Shaping a minibinder against an NTF2 family protein

The target is a nuclear transport factor 2 family protein from Hyphomicrobiales, possibly one domain of it. Its site spans a helix from Ala47 to Ala58, the neighboring loop around Arg42, a patch running from Trp85 to Asn89, and the tail from Leu120 to Gln128.

Target sequence: MMPDRKRVESLVQHTVEGRLIEALETFYHEDVVMQENNLPPRIGLAASIERQKMAKAAAMEIHEIKAASVLIDGDRAAIEWHAEWTLPNGTRVRIEEVALQTWKGDRIIHERFFYDMSPLIGAGIEPQ

The binder has 66 residues and meets this site with its first helix, the following loop and its third helix.

Starting sequence: MSEEDRELILAMRTNFAAGFGDVPLAEFEAGYRRLEPKEGELSPADQEFLRALRPFLAIMRRAAAR

Computed backbone of the complex, before any changes:
Amino acid sequence: MMPDRKRVESLVQHTVEGRLIEALETFYHEDVVMQENNLPPRIGLAASIERQKMAKAAAMEIHEIKAASVLIDGDRAAIEWHAEWTLPNGTRVRIEEVALQTWKGDRIIHERFFYDMSPLIGAGIEPQ
Amino acid sequence: MSEEDRELILAMRTNFAAGFGDVPLAEFEAGYRRLEPKEGELSPADQEFLRALRPFLAIMRRAAAR
């Protein structure tokens, strides 16, 4: 079943507004698999929610979050995210990434993020 | 609280704020063990971070064991 464009746009709106835990609860399956580049995938919504709570508690200054592109084809969606923020140690980082999603009904069952790690490695932040 | 402890919790917060995939579980577990007995000495924000870290480490440890 193809995701409704309005539903994908609602996910985008939640994300831009920083309602990230609510977005996870609203648009993702309990068994979702989420992956960053080629790193080991994170299995289950509960793990992703706990990770997001940690990110929120880490306290960063967000300068920009926007969806530069939203593409939908069949049960797949691709969102080009532009994000810029200042880390707790004062380092300013900018990432432009693609989130490739597989939807099952009105919820995401798989999401993989693709982005260049070079800016983050140069800032002293290593992939795990 | 020592300067080393302040640097440790800042590094842990900075790692999570970067938003990357897997956390270095062993390092964060060691940091949690070092800082947890000193929770009362931490700022309210650092206390909140440390409290959030415990359930996160528990769920990630179970996932890694598979």
């Amino acid at each position: 079943m193809m995701p409704d464009r309005k539903r994908v746009e609602s996910l985008v709106q939640h994300t831009v507004e920083g309602r990230l835990i609510e977005a996870l609860e609203t648009f993702y399956h309990e068994d979702v698999v989420m992956q960053e580049n080629n790193l080991p995938p994170r299995i289950g919504l509960a793990a992703s929610i706990e990770r997001q709570k940690m990110a929120k508690a880490a306290a960063m200054e967000i300068h920009e979050i926007k969806a530069a592109s939203v593409l939908i084809d069949g049960d797949r969606a691709a969102i080009e995210w532009h994000a810029e923020w200042t880390l707790p140690n004062g380092t300013r980082v900018r990432i432009e990434e693609v989130a490739l999603q597989t939807w099952k009904g009105d919820r995401i069952i798989h999401e993989r993020f693709f982005y260049d790690m070079s800016p983050l490695i140069g800032a002293g932040i290593e992939p795990q | 609280m020592s300067e080393e402890d302040r640097e440790l919790i800042l590094a842990m917060r900075t790692n999570f704020a970067a938003g990357f995939g897997d956390v270095p579980l062993a390092e964060f577990e060691a940091g949690y063990r070092r800082l947890e007995p000193k929770e009362g000495e931490l700022s309210p924000a650092d206390q909140e971070f440390l409290r959030a870290l415990r359930p996160f480490l528990a769920i990630m440890r179970r996932a890694a064991a598979r």

All structures and outcomes here come from computation, and none from experiment. Each round is compared with the baseline, the best design so far. Swapped residues always belong to the binder.

1. Does the affinity go up or down with aspartate in place of Gly19, histidine in place of Phe20 and glutamate in place of Phe49? Far down, by prediction. In the baseline, Phe20 lies against the target's Met117, Leu120 and Ile125, and Phe49 against its Met54, Ala57 and Ala58. Polar groups plausibly suit these greasy patches poorly, but the variant cannot be placed reliably, so its contacts are unknown.

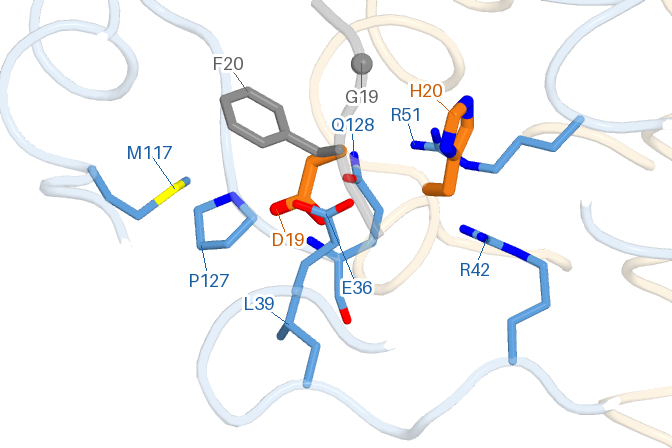
Histidine 20 and aspartate 19 laid onto the baseline pose near the target's Glu36, Arg51 and Met117, with old side chains gray, new ones orange and target residues blue. Dashes in these pictures mark polar contacts in a single prediction; the text follows the consensus of the predictions, so the two can differ.

2. If we drop the variant with asparagine in place of Arg13 and glutamine in place of Glu48, do we miss a better binder? No, predicted binding declines. Arg13 rests on the target's Ala58 and Pro88 and hydrogen-bonds to the Ala58 backbone. Asparagine may be too short for that, though the pose is uncertain and either swap could be responsible.

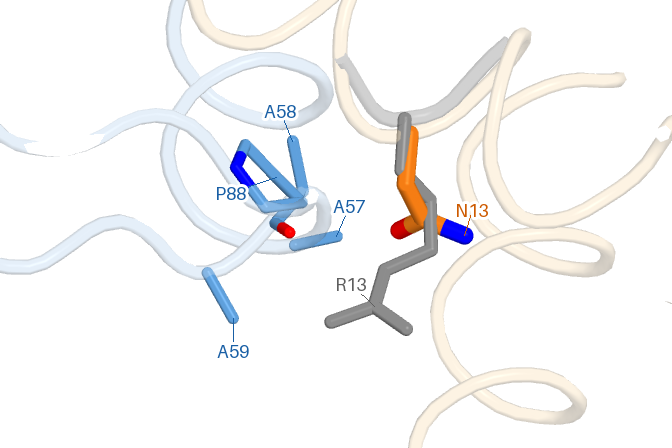
Asparagine in place of Arg13, overlaid on the baseline pose near the target's Ala58 and Pro88.

3. Lysine in place of Asp22, leucine in place of Phe49 and histidine in place of Phe56: keep or toss? Toss; modelled binding is far worse. Asp22 touches the target's Gln128, while both phenylalanines cover its Met54. Thinning that hydrophobic cover is a possible cause, but no trustworthy pose emerges to show it.

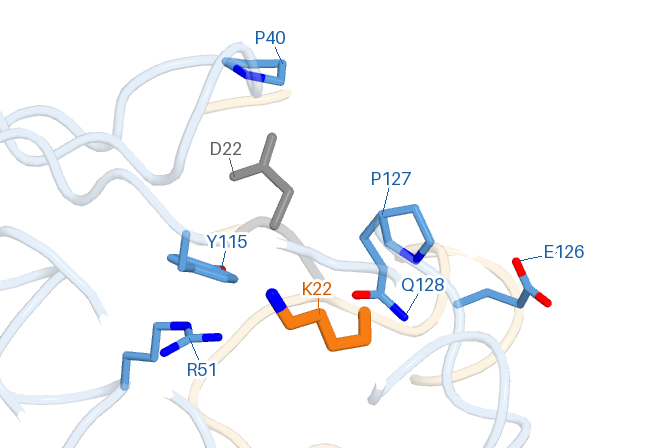
Lysine in place of Asp22, overlaid on the baseline pose near the target's Pro40 and Gln128.

4. Which way does affinity move with methionine in place of Ala52 and valine in place of Leu53? Down, the model says. Where alanine only grazes the target, Met52 settles against its Lys53 and Met54, and Val53 still meets Met54. The contacts do not explain the decline, although valine's weaker taste for helices might contribute.

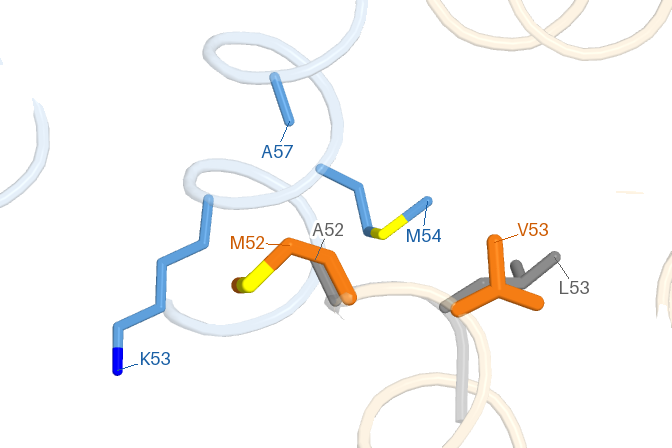
Methionine 52 and valine 53 beside the target's Lys53, Met54 and Ala57.

5. Would skipping glutamine in place of Glu48, on its own, cost us a better binder? No, binding is expected to weaken. Glu48 only brushes the target's Ala57, and the variant's placement is unreliable, so the reason is unclear. This swap alone could account for round 2, which therefore says little about Arg13.

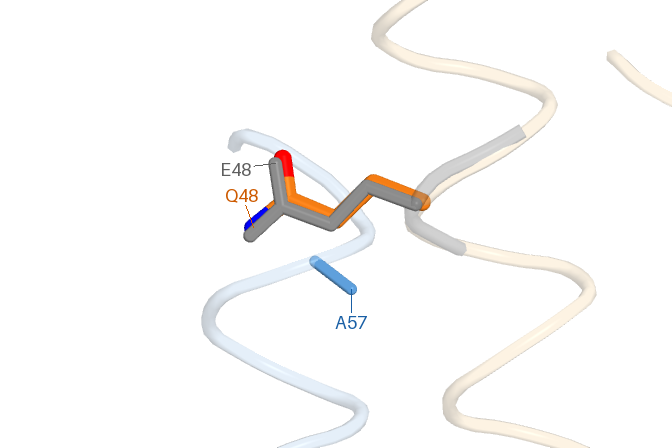
Glutamine in place of Glu48, near the target's Ala57.

6. Tyrosine in place of Leu10: worth keeping? No, computed binding worsens. Leu10 sits against the target's Pro88 and Asn89. A long, rigid ring may fit that turn less well, but without a dependable pose this is a guess.

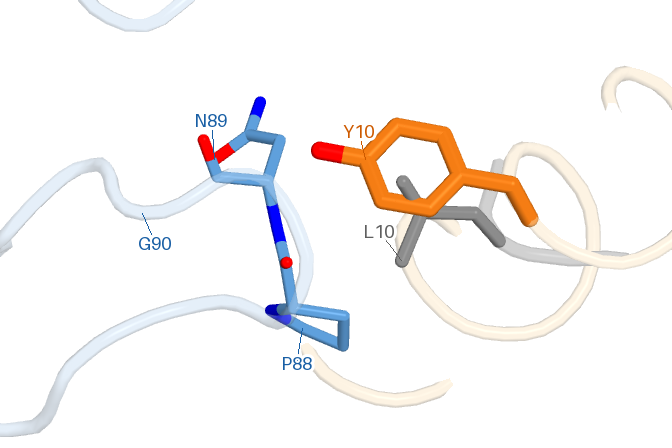
Tyrosine in place of Leu10, near the target's Pro88, Asn89 and Gly90.

7. What would you expect from glutamate in place of Arg13, valine in place of Pro24 and glycine in place of Glu48, more affinity or less? Much less is predicted, and the pose is in doubt. Glutamate cannot donate arginine's hydrogen bond to the target's Ala58 backbone. Pro24's contact with the target's Gln128 is also at stake, and glycine tends to loosen helices, so the cause stays open.

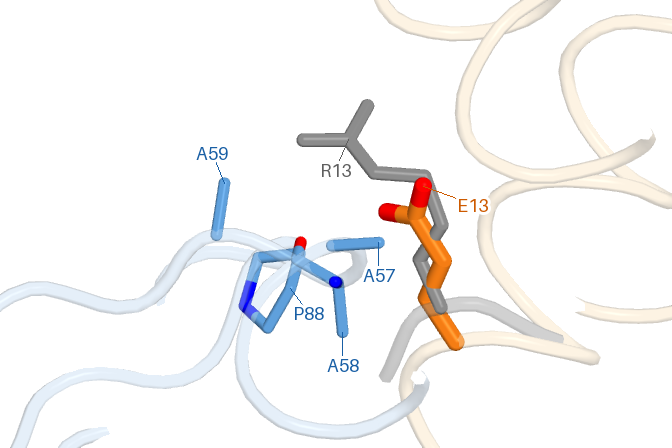
Glutamate in place of Arg13, overlaid on the baseline pose near the target's Ala58 and Pro88.

8. Suppose we pass over glutamate in place of Arg13, serine in place of Ile59 and isoleucine in place of Met60. Is a better binder lost? No, predicted binding falls steeply, with no convincing pose. In the baseline, Ile59 leans on the target's Ala46, Ala47 and Glu50, and Met60 hardly reaches its Ala47. Glutamate 13 is shared with round 7, which makes it a suspect, though it is never tested alone.

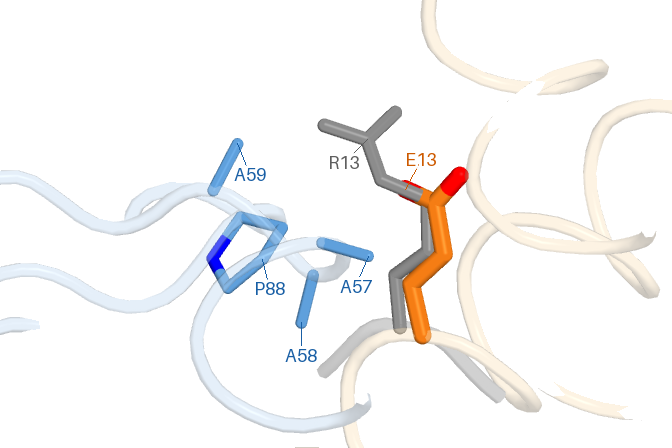
Glutamate in place of Arg13, superimposed on the baseline pose beside the target's Ala57, Ala58, Ala59 and Pro88.

9. Glutamine in place of Ala63: keep or toss? Keep; modelled binding improves, and this becomes the baseline. Alanine has no lasting contact here, whereas glutamine reaches the target's Ile43 and hydrogen-bonds to its backbone. A long polar side chain seems to suit this loop. The binder's Met60 now also meets the target's Arg42.

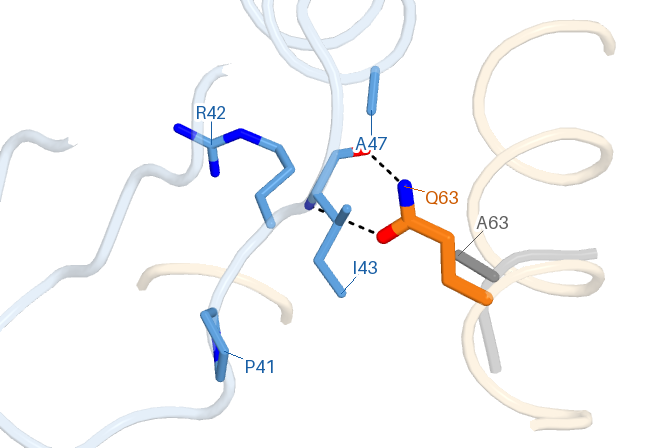
Glutamine in place of Ala63, by the target's Arg42 and Ile43.

10. Do isoleucine in place of Phe16 and glutamate in place of Met60 push affinity up or down? Up, by prediction, and both carry forward. Ile16 retains the ring's contacts with the target's Arg51, Met54 and Ala55, adds Ala58, and bonds to Arg51 through its backbone. Glu60 turns a simple touch on the target's Arg42 into a salt bridge between opposite charges. Either swap could supply the gain.

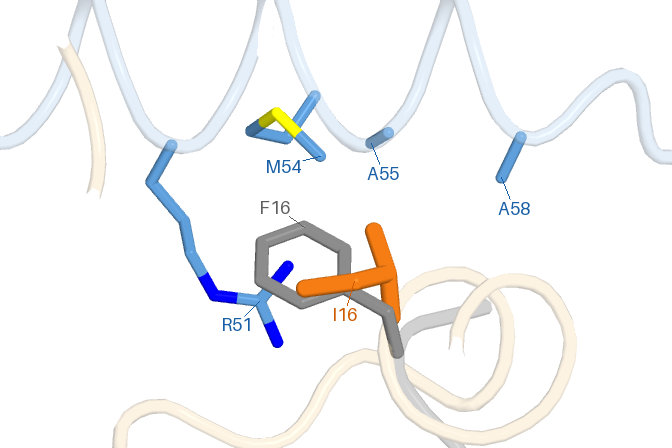
Isoleucine in place of Phe16, among the target's Arg51, Met54, Ala55 and Ala58.

11. Would we miss a better binder by dropping tyrosine in place of Asn15, proline in place of Asp22 and valine in place of Ala52? Yes, it is predicted to bind better, and all three join the baseline. Asn15 only skims the target's Arg51, but Tyr15 lies on its Ile125 and hydrogen-bonds to the Glu126 backbone. Pro22 stays against the target's Pro40 and may stiffen the binder's loop. Val52 fills in against the target's Lys53, Met54 and Ala57. The credit cannot be divided.

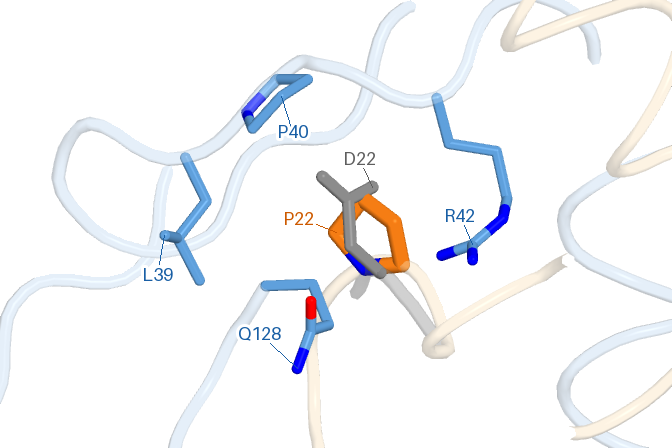
Proline in place of Asp22, near the target's Leu39, Pro40 and Arg42.

12. Glutamine in place of Leu10, tyrosine in place of Phe20 and phenylalanine in place of Pro22: do they stay or go? They go; computed binding worsens. Gln10 nearly loses the target's Pro88 and Asn89, and Phe22 leaves its Pro40. Tyr20 finds hydrogen bonds to the target's Leu120 and Gly122 backbones but gives up Glu36, Trp85 and Tyr115. The new bonds apparently do not repay the losses.

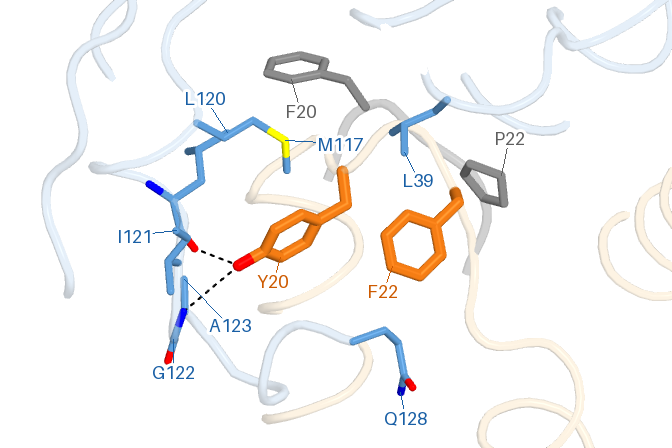
Tyrosine 20 and phenylalanine 22, with the target's Leu39, Leu120, Gly122 and Gln128.

13. Up or down for phenylalanine in place of Tyr15, with leucine in place of both Phe49 and Phe56? Predicted affinity goes down. Phe15 lacks the hydroxyl and shifts from the target's Ile125 and Glu126 to Gln128. Leu49 no longer reaches the target's Ala58, while Leu56 keeps the same partners. Smaller side chains may cover the target's helix less fully, although no swap is isolated.

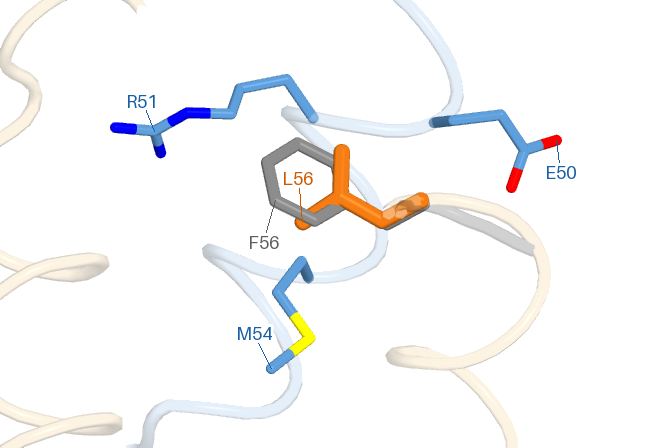
Leucine in place of Phe56, against the target's Glu50, Arg51 and Met54.

14. Say we set aside serine in place of each of Gly19, Phe20 and Ile59. Does a better binder slip past? Yes, modelled binding improves, and the serines enter the baseline. Ser19 preserves the backbone bond to the target's Arg51. Ser20 gives up the target's Trp85, Tyr115 and Leu120, stays by Glu36, and gains a backbone bond to Arg42. Ser59 keeps the target's Glu50 but loses Ala47. Perhaps the loop seats better without the ring; the contacts alone do not settle it.

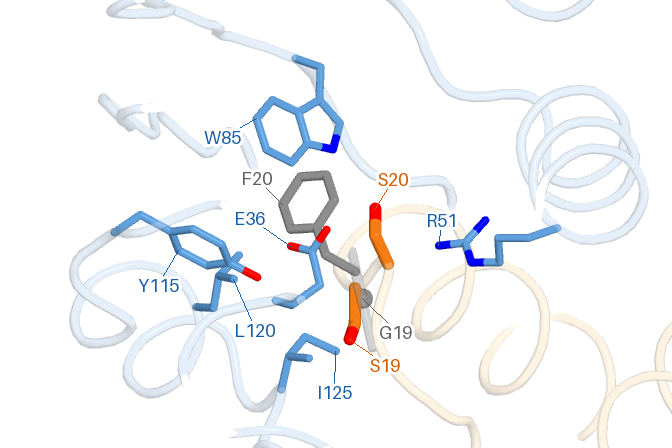
Serines 19 and 20, with the target's Glu36, Arg51, Trp85 and Leu120.

15. Valine in place of Leu10 and asparagine in place of Glu60: keep or toss? Toss; predicted binding is far worse. The shorter Val10 holds the target's Asn89 but loses Pro88, and neutral Asn60 cannot form the salt bridge with its Arg42. Backbone bonds from the binder's Ala17 to Trp85 and Gly21 to Arg42 vanish too, suggesting that the disturbance spreads.

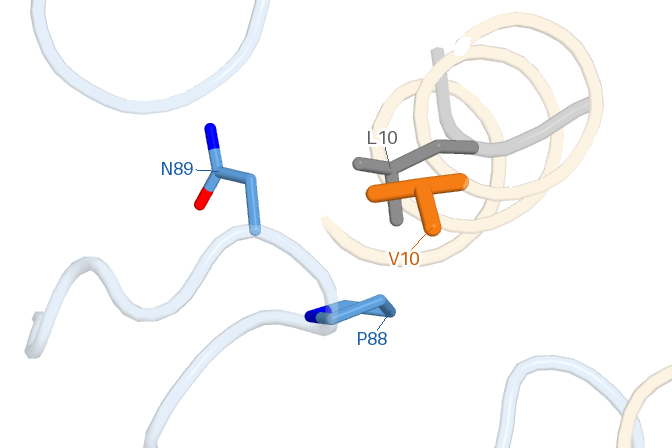
Valine in place of Leu10, beside the target's Pro88 and Asn89.

16. Does affinity rise or fall with histidine in place of Tyr15 and phenylalanine in place of Ala17? It falls sharply in the model. His15 scarcely reaches the target's tail. Phe17 touches the target's Met60, Trp85, Leu87 and Pro88, yet loses alanine's backbone bond to Trp85. The ring may be propping the binder's helix away from a snug spot.

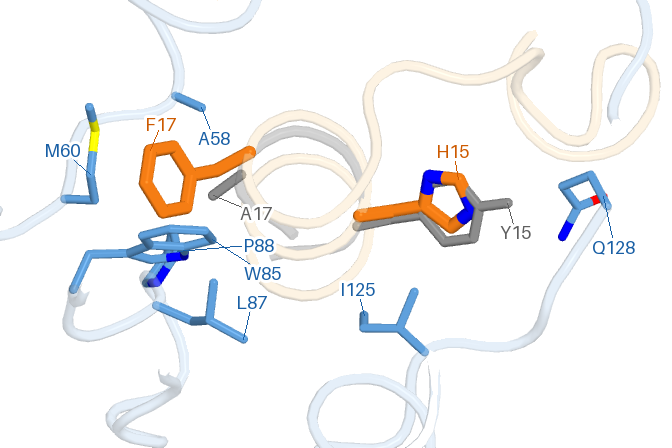
Phenylalanine 17 and histidine 15, with the target's Met60, Trp85, Pro88 and Ile125.

17. If we leave out methionine in place of Tyr15, do we overlook a better binder? No, it is predicted to bind about the same, so tyrosine stays. Met15 abandons the target's Ile125 and Glu126, while the binder's Gly21 switches its backbone bond from the target's Arg42 to Arg51. Tyrosine's contacts thus look dispensable, which turns suspicion toward the other swaps in rounds 13 and 16.

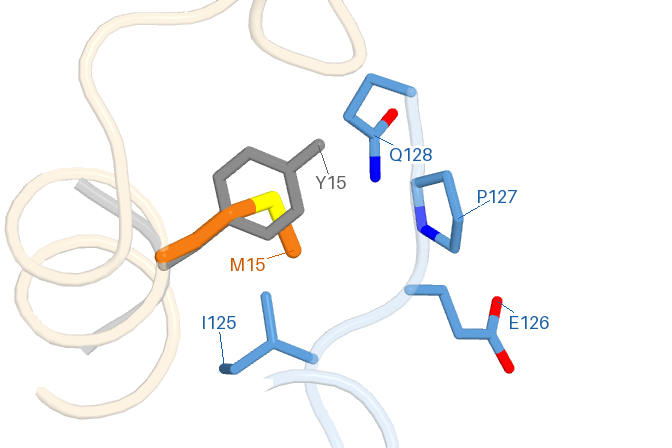
Methionine in place of Tyr15, near the target's Ile125, Glu126 and Gln128.

18. Phenylalanine in place of Leu53, tryptophan in place of Phe56 and arginine in place of Glu60: in or out? Out; computed binding is far worse. Phe53 still meets the target's Met54, but Trp56 loses its Arg51. Arg60 forfeits the salt bridge and brings a like charge toward the target's Arg42. As in round 15, the binder's Ala17 also loses its bond to Trp85.

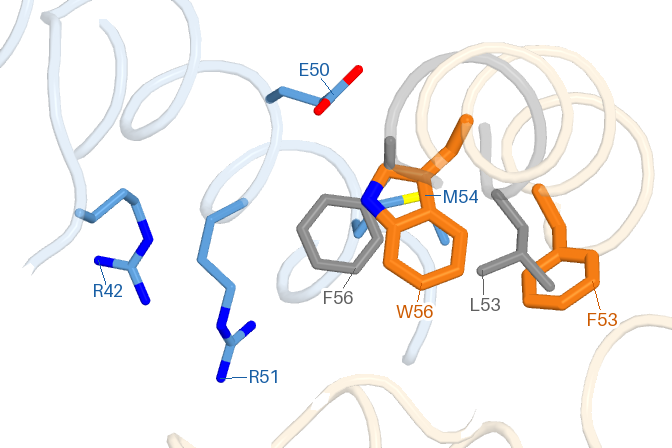
Tryptophan 56 and phenylalanine 53, with the target's Arg42, Glu50, Arg51 and Met54.

The best design overall comes from round 14 and carries the swaps of rounds 9, 10, 11 and 14. It is predicted to bind far better than the start, with a confidently modelled interface.

Final sequence: MSEEDRELILAMRTYIAASSGPVPLAEFEAGYRRLEPKEGELSPADQEFLRVLRPFLASERRQAAR

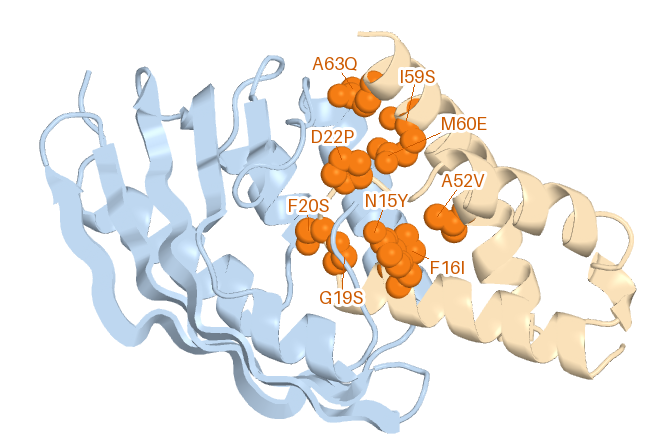
The final complex, with the target pale blue, the binder pale orange and side chains that differ from the start as orange spheres.

What, then, does this target want? The predictions favor hydrophobic cover on its helix around Met54, supplied by the binder's Ile16, Phe49, Val52, Leu53 and Phe56. Between the target's Ala58 and Asn89, they favor leucine at binder position 10, a long hydrogen-bond donor such as arginine at 13, and a small alanine at 17, with Thr14 bonding to the Asn89 backbone.

At the target's Arg42 and Ile43, they favor an acid at binder position 60 and glutamine at 63, the only gain traced to a single swap. The binder's loop fares best with small residues at 19 to 21, whose backbone bonds to the target's Arg51 and Arg42, followed by proline. Position 15 accepts tyrosine or methionine.

The predictions argue against tyrosine at 10 and glutamine at 48. Less firmly, since these swaps come in groups, they discourage an acid at 13, bulk at 17, replacing the phenylalanines at 49 and 56, and removing or reversing the charge at 60.